The surface covered by the binder is a patch of β-sheet on a putative phosphohydrolase from Bacillaceae, where hydrophobic side chains are bordered by a polar, lysine-bearing loop and a stretch of helix. The binder, an 87-residue miniprotein, meets it mainly through helix 5, with support from helix 1. All structures and outcomes described here are computed predictions, and none has been measured.

Target sequence: MERVDVVYSFAEENNILMVKNKKNQSWTLPGGKVEAGESLTEAAAREMKEETGYGIQPLDILAVNEAVISSEHVYFIVFRARITDRPDAITFDENIVEAKWVPLHEADRLLSVFHPNGIMHWLNREGAEYHHEGKK

Starting binder sequence: GIVLPDTVREMVRNFVRYVGDELEASGDGDPALIAAALSVDSLTDDELVALLDRLAEIPDVDSDAEFLERAMVVQNVIREQEAAARQ

Predicted structure:
């Protein structure tokens, strides 16, 4: 059974940075599939840059959702992210129609289909440590 | 039958519509599948879930992160309904 990792970034500065996906017209956290040769945090930073133009430092893990879908074992991983670089203008990749800073309670509502226990507690609690140990 | 929450139904409809448009434009794919995807608003929730499963058999679709997200959400809804029915 093939394994697939999908990573997302939770970047919060009073509001939450979110993207509107072209394919389904829904708002999500910036993110996407981990590509061959990438660490989880490299993928998170790459997707944020591609989808919004922001640079980030991924930090602790806030949530992991696990599923088996179409004979693939899938992990959906949310990282807390700190903004490290801000674009002069947003550069959208072809899959994103809009990016904006969404009010916290609206973001909580929009993300409730993925996180039914809510996202508010992410602001007040440490997540799990993440370490990239490299190749051994 | 399956009953999707309104927000989940709309998310899946939008995705299915997008995939149907892409398949129609490319000219590749099963005409019946494309026709079903382009008629997504007339599908019942049972038909919509079945169509999502059929679209998963297309190689580019089943590796798409947006598809994987939608499939997970739908699986969660079905699981909750099955649990409620056993109470």
């Amino acid at each position: 059974m093939e394994r697939v990792d999908v990573v997302y970034s939770f970047a919060e500065e009073n509001n939450i940075l979110m993207v509107k996906n072209k394919k389904n017209q829904s708002w999500t956290l910036p993110g996407g599939k981990v590509e061959a040769g990438e660490s989880l945090t490299e993928a998170a930073a790459r997707e944020m840059k591609e989808e919004t133009g922001y640079g980030i430092q991924p930090l602790d893990i806030l949530a992991v959702n696990e599923a088996v879908i179409s004979s693939e074992h899938v992990y959906f991983i949310v990282f807390r992210a700190r903004i490290t670089d801000r674009p002069d203008a947003i550069t959208f990749d072809e899959n994103i129609v809009e990016a904006k800073w969404v009010p916290l309670h609206e973001a909580d509502r929009l993300l409730s289909v993925f996180h039914p226990n809510g996202i508010m507690h992410w602001l007040n609690r440490e997540g799990a440590e993440y370490h990239h140990e490299g190749k051994k | 039958g399956i009953v999707l929450p309104d927000t989940v139904r709309e998310m899946v409809r939008n995705f299915v519509r997008y995939v149907g448009d892409e398949l129609e434009a490319s000219g590749d794919g099963d005409p019946a599948l494309i026709a079903a995807a382009l008629s997504v608003d007339s599908l019942t929730d049972d038909e919509l879930v079945a169509l999502l499963d059929r679209l998963a058999e297309i190689p580019d679709v089943d590796s798409d992160a947006e598809f994987l997200e939608r499939a997970m959400v739908v699986q969660n809804v079905i699981r909750e309904q099955e649990a409620a029915a056993r109470q």

Each step mutates the incumbent, the best design so far, and is compared with it. Mutations are carried forward only when they improve predicted binding.

## Step 1: Y18F

Binder Y18, on helix 1, rests against target K23. Benchmarked against the incumbent, the Y18F variant ranks about equally for predicted binding and is set aside. Phenylalanine keeps the contact, suggesting that the hydroxyl contributes little.

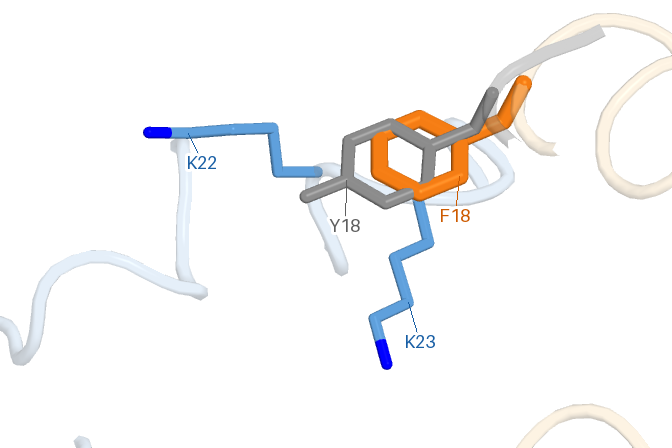
Y18F, with the old side chain in gray, the new one in orange, and target K22 and K23 in blue. Dashes in these pictures mark polar contacts in a single prediction; the text goes by what most predictions agree on, which may be fewer bonds.

## Step 2: L68M

Binder L68, on helix 5, lies against the target's hydrophobic strand residues I69, V74 and F76. After L68M, the binder is predicted to bind much as before, so leucine stays. Methionine retains target F76 and exchanges the other partners for V4 and K33, apparently an even trade.

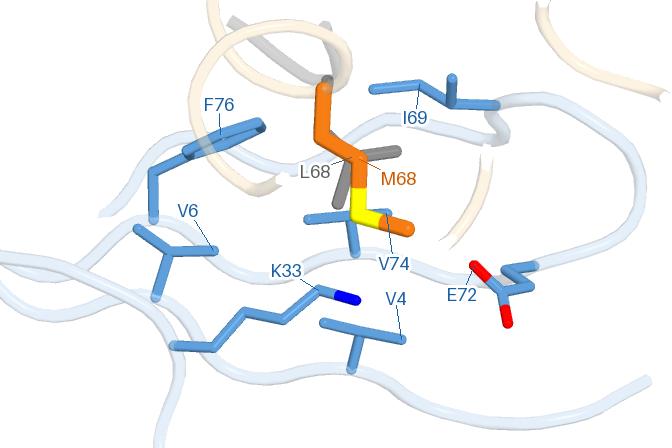
L68M among target V4, V6, K33, I69, V74 and F76.

## Step 3: D62H and L68V

Binder D62, on helix 4, only grazes target S70 and E72, while L68 occupies the hydrophobic patch. The predicted effect of D62H with L68V on binding is essentially nil, and neither is kept. The binder sits differently, however: histidine has no stable partner, and valine meets target N24. The shorter side chain may anchor the original arrangement less well.

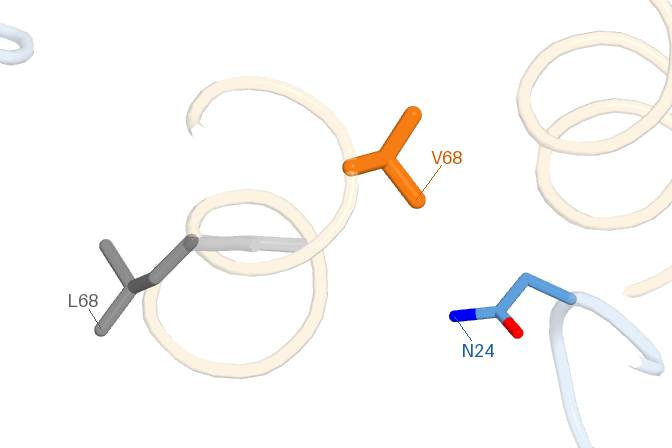
L68V near target N24, with the old binder superimposed on the new pose.

## Step 4: Y18E and Q75L

Binder Y18 contacts target K23, and Q75, on helix 5, hydrogen-bonds to the backbone of target V68. With Y18E and Q75L, predicted binding deteriorates sharply, and both are dropped. The variant cannot be placed reliably on the target. Glutamate removes the ring and leucine cannot make the side-chain hydrogen bond, so either could be responsible.

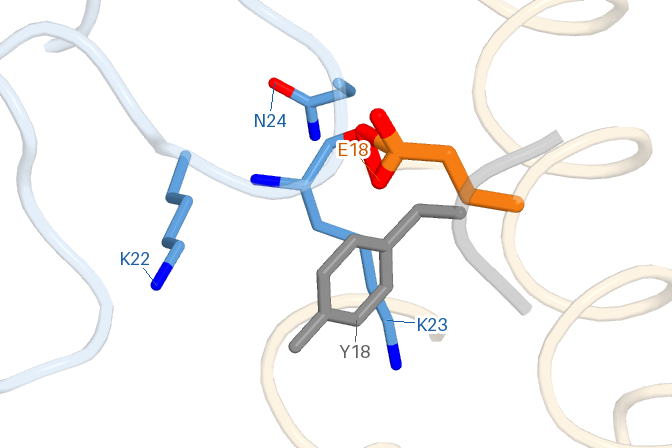
Y18E beside target K22, K23 and N24.

## Step 5: Y18R

Y18R alone replaces the ring lying on target K23. If the binder acquires it, the complex is expected to be less stable, so tyrosine remains. No dependable arrangement emerges. Since phenylalanine is tolerated, plausible causes are the lost aromatic surface and a positive charge brought close to lysine.

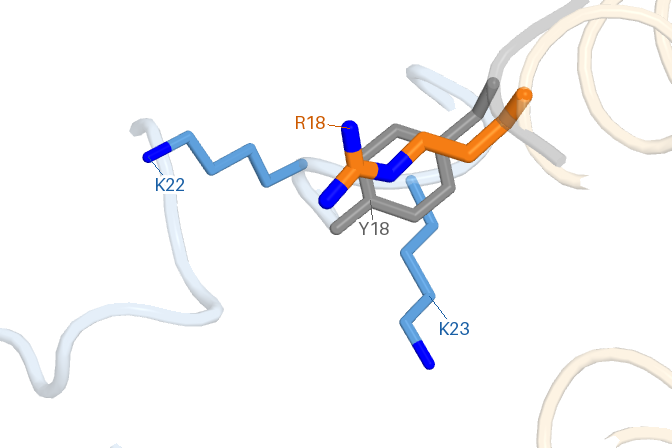
Y18R beside target K22 and K23.

## Step 6: E69V and M72T

On helix 5, binder E69 hydrogen-bonds to target Y8 and touches F76 and F114, while binder M72 covers target N65, A67 and F76. The modelled grip of the E69V and M72T variant is about as tight as before, leaving the incumbent unchanged.

The binder shifts, bringing valine to target N24 and threonine to F114. Binder D64 loses its salt bridge to target K23, but new packing, including binder F67 against target V4 and V74, may compensate.

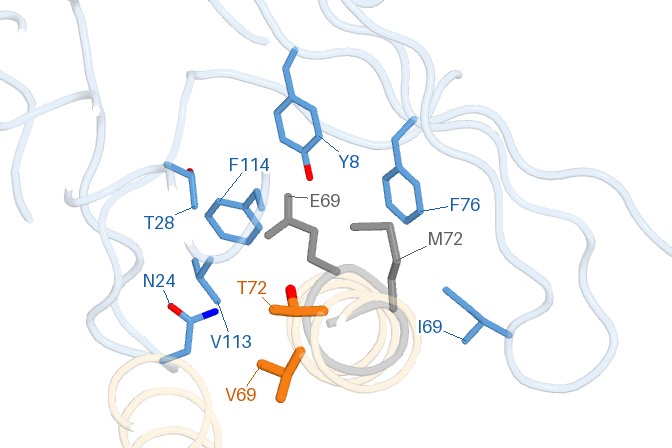
E69V and M72T with target Y8, N24, F76 and F114.

## Step 7: A56G

Binder A56, on helix 3, makes only glancing contact with target S70. Benchmarked against the incumbent, the A56G variant ranks far higher for predicted binding and takes its place. Glycine is just as peripheral, so the contacts do not explain the gain.

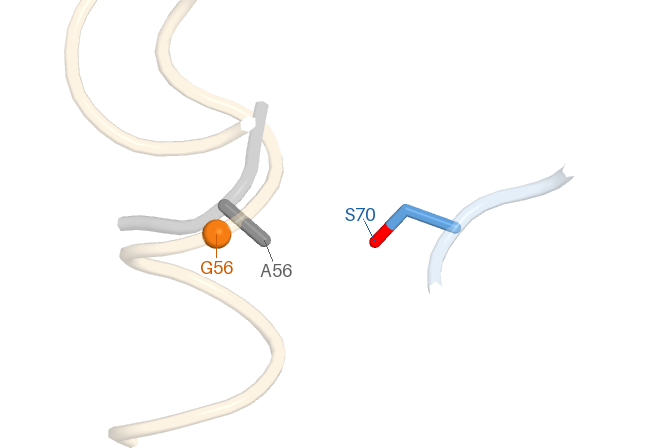
A56G near target S70.

## Step 8: F67H and N76W

On the incumbent's helix 5, F67 leans on target I69 and N76 brushes target P116. After F67H and N76W, the binder is expected to bind more loosely, and the pair is discarded. Tryptophan reaches target N65 and P116, but histidine largely lets go of I69. That loss may outweigh the added packing, although neither mutation is tested alone.

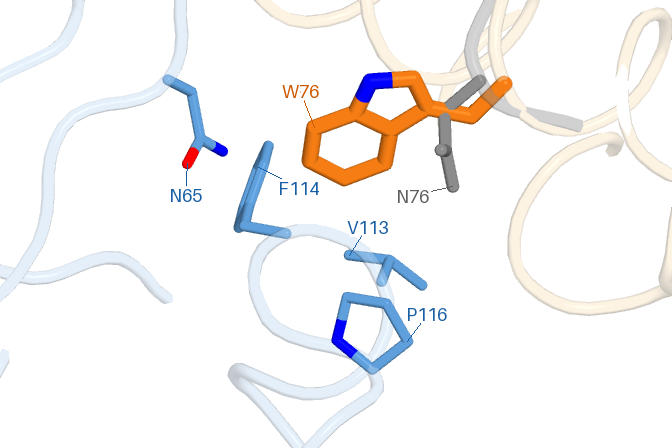
N76W with target N65, V113, F114 and P116.

## Step 9: D64L and E69W

Binder D64, in the loop before helix 5, forms a salt bridge with target K23, and binder E69 hydrogen-bonds to target Y8. What D64L with E69W does to predicted binding is reduce it greatly, so neither survives. The binder's placement becomes uncertain. Leucine cannot pair with a charge, and tryptophan may be too bulky for glutamate's site.

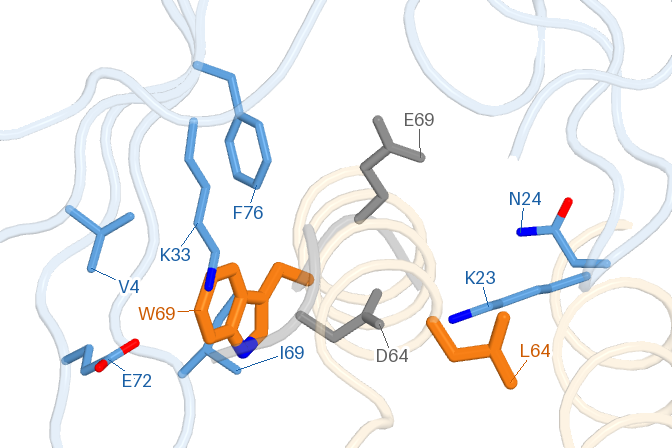
D64L and E69W with target K23, N24, K33, I69 and F76.

## Step 10: E69Q and A71V

Binder E69 sits among target Y8, F76 and F114, and A71, also on helix 5, touches target I69. With E69Q and A71V, predicted binding holds steady and the incumbent stands. Glutamine preserves the hydrogen bond to target Y8, suggesting that the charge is dispensable in this setting. Valine stays on target I69, although binder F67 loses its contact there.

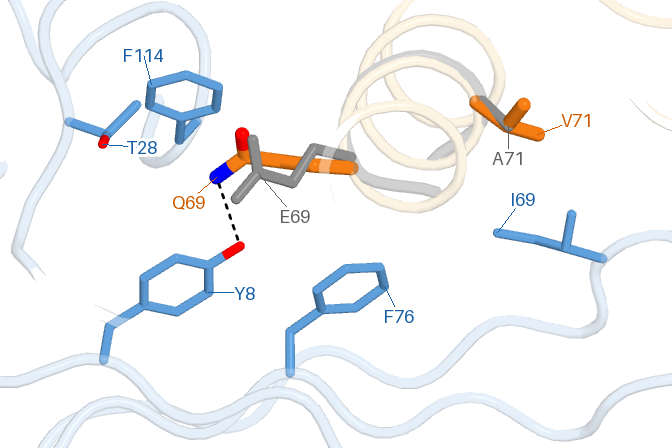
E69Q and A71V with target Y8, I69, F76 and F114.

## Step 11: D62R and N76R

Binder D62 and N76 scarcely reach target E72 and P116, respectively. Assuming the binder acquires D62R and N76R, the complex is predicted to be far more stable, and both are carried forward.

Binder R62 settles against target S70, while R76 contacts target P116 and hydrogen-bonds to the backbone of V113 and F114. Arginine's length and hydrogen-bond donors suit exposed carbonyls, and removing an acid near target E72 may also help. The credit cannot be divided between the two mutations.

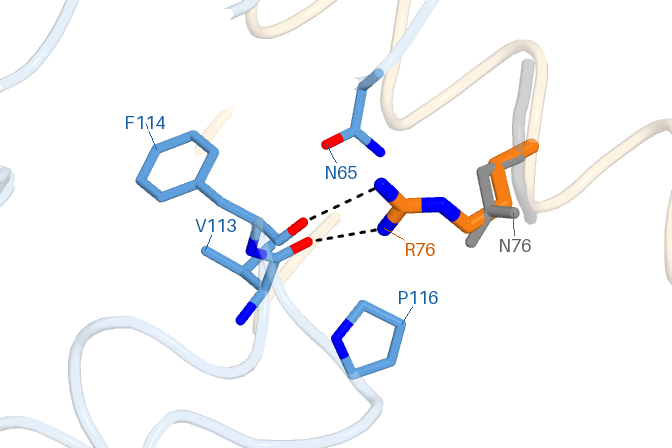
N76R with target N65, V113, F114 and P116.

## Step 12: S63D and A65V

Binder S63, on helix 4, hydrogen-bonds through its backbone to target K33, and A65, on helix 5, lightly touches target V6 and K33. The S63D and A65V variant's predicted grip is tighter than before, making it the incumbent.

Valine now packs against both target residues, plausibly filling space that alanine leaves open. Aspartate keeps the backbone bond but lies near the like charge of target E72, so it need not be helping. Meanwhile, binder E69 loses its packing against target Y8 and F76.

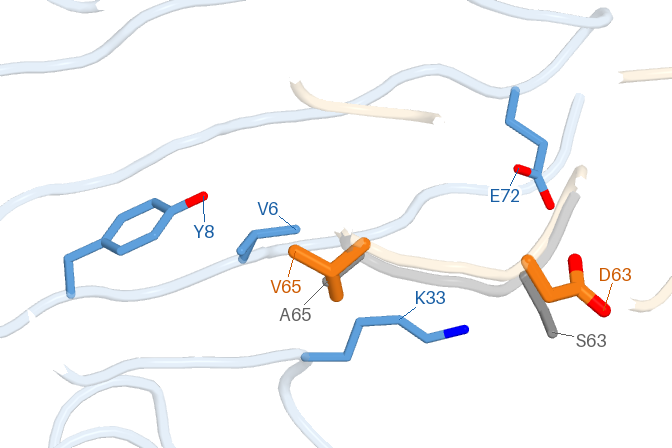
S63D and A65V with target V6, Y8, K33 and E72.

## Step 13: N14Q and L68R

Binder N14, on helix 1, now only skims target N24, while L68 still covers target I69, V74 and F76. Against the incumbent, the N14Q and L68R variant ranks about equally for predicted binding and is not retained.

Glutamine remains marginal. Arginine lies along target V4, V74 and F76 and forms a salt bridge with E72. That gain may be offset by proximity to the positive target K33, which also loses its bond to binder D63.

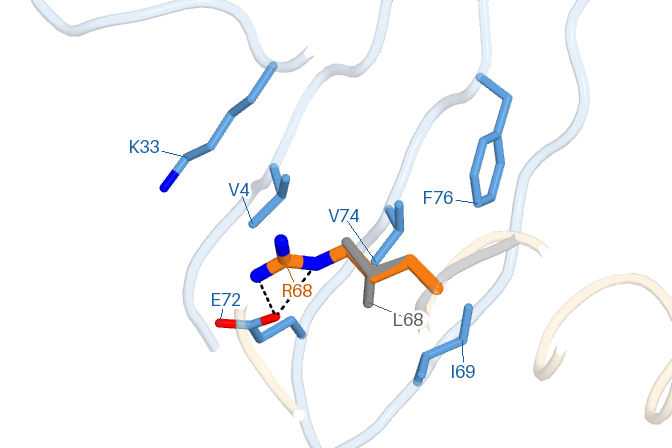
L68R among target V4, K33, E72, V74 and F76.

## Step 14: E69Q

Binder E69, which still bonds to target Y8 and touches F114, is here mutated alone. After E69Q, the binder is predicted to bind more loosely, so glutamate stays. The binder adopts another arrangement, with glutamine just brushing target I69 and S70. The contrast with step 10 suggests that tolerance of glutamine depends on the surrounding sequence, since A71V is absent and the incumbent has changed.

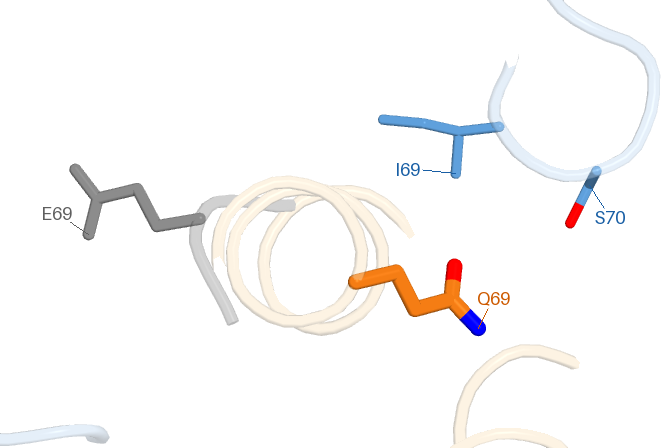
E69Q near target I69 and S70, with the old binder overlaid on the new pose.

## Step 15: E66Q and L68K

Binder E66, on helix 5, touches target N21 and hydrogen-bonds to N24, while binder L68 sits on the hydrophobic strands. E66Q with L68K does essentially nothing to predicted binding, and neither is adopted. Glutamine reproduces glutamate's contacts. Lysine packs against target V4, V74 and F76 and pairs with E72, its hydrocarbon stem apparently standing in for leucine.

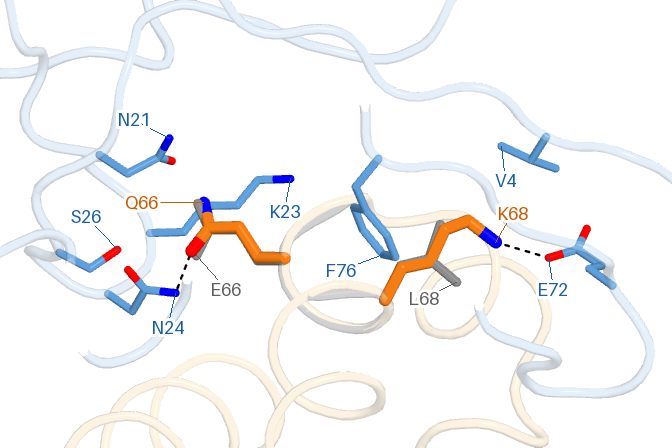
E66Q and L68K with target V4, N21, N24, E72 and F76.

## Step 16: F67N and E69M

Binder F67 rests on target I69, and binder E69 engages target Y8 and F114. With F67N and E69M, predicted binding deteriorates severely, and both are rejected. The binder shifts and the positions swap partners: asparagine bonds to target Y8, while methionine meets I69. Binder R62 and D63 lose their contacts with target S70 and K33. Reversing the nonpolar and polar pattern probably misaligns the helix.

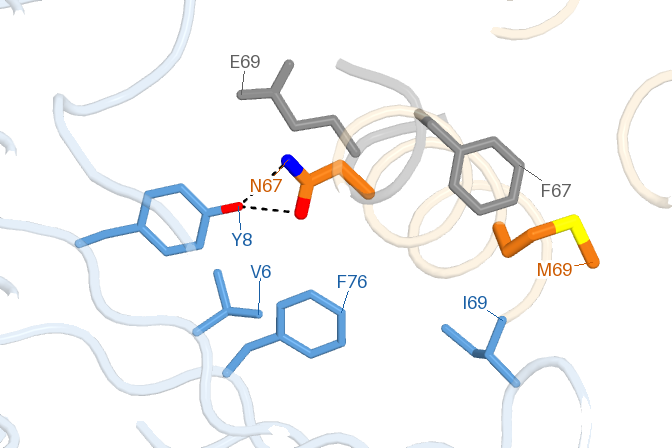
F67N and E69M with target V6, Y8, I69 and F76, the old binder superimposed on the new pose.

## Step 17: Y18N and F67Q

The rings of binder Y18 and F67 lie on target K23 and I69, respectively. Should the binder acquire Y18N and F67Q, the complex is expected to be far less stable, so the incumbent is retained. In a different arrangement, asparagine bonds to the backbone of target K23, and glutamine bonds to N24 and touches F114. These contacts seem a poor substitute for aromatic packing, although the individual costs are unresolved.

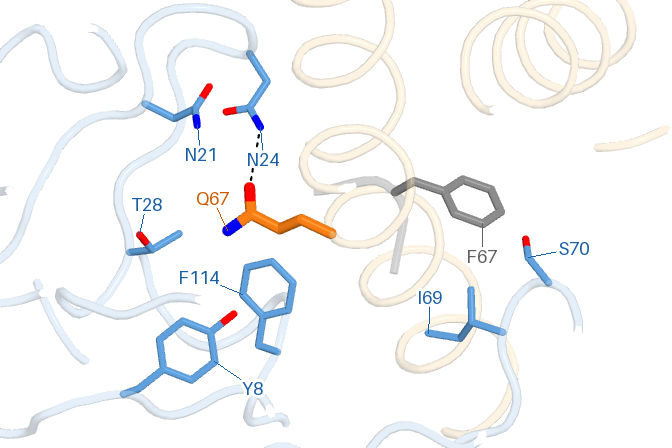
F67Q with target Y8, N21, N24, I69 and F114.

## The resulting design

The best design overall is that of step 12, which carries A56G, D62R, S63D, A65V and N76R and ranks far above the start for predicted binding.

Final binder sequence: GIVLPDTVREMVRNFVRYVGDELEASGDGDPALIAAALSVDSLTDDELVALLDRLGEIPDVRDDVEFLERAMVVQRVIREQEAAARQ

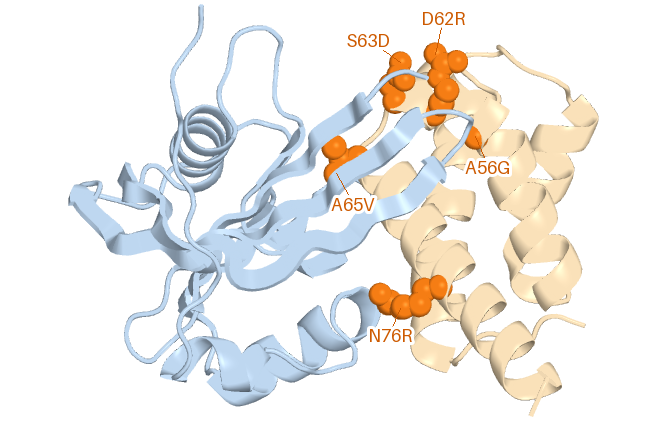
The final complex, with the target in pale blue, the binder in pale orange, and side chains that differ from the start as orange spheres.

## What the target asks of a binder

The predictions favor a helix that lays nonpolar side chains across the target's hydrophobic surface. Binder V65 meets target V6, binder F67 and A71 meet target I69, and binder L68 and M72 meet target F76. Binder V73, joined by M11 from helix 1, covers target V113 and F114.

Polar anchors accompany this packing: binder D64 to target K23, binder E69 to target Y8, and binder Q75 and R76 to the target backbone. The predictions also favor an aromatic ring at binder position 18, glycine at 56, arginines at 62 and 76 together, and aspartate at 63 with valine at 65. Binder position 68 is permissive, accepting long side chains even with a positive tip, though without predicted gain.

The changes to avoid are a charged residue at binder position 18 and, in the final sequence, glutamine at 69. Polar replacements for binder F67 and leucine at 64 or 75 also accompany weaker predicted binding, although that evidence comes only from paired mutations.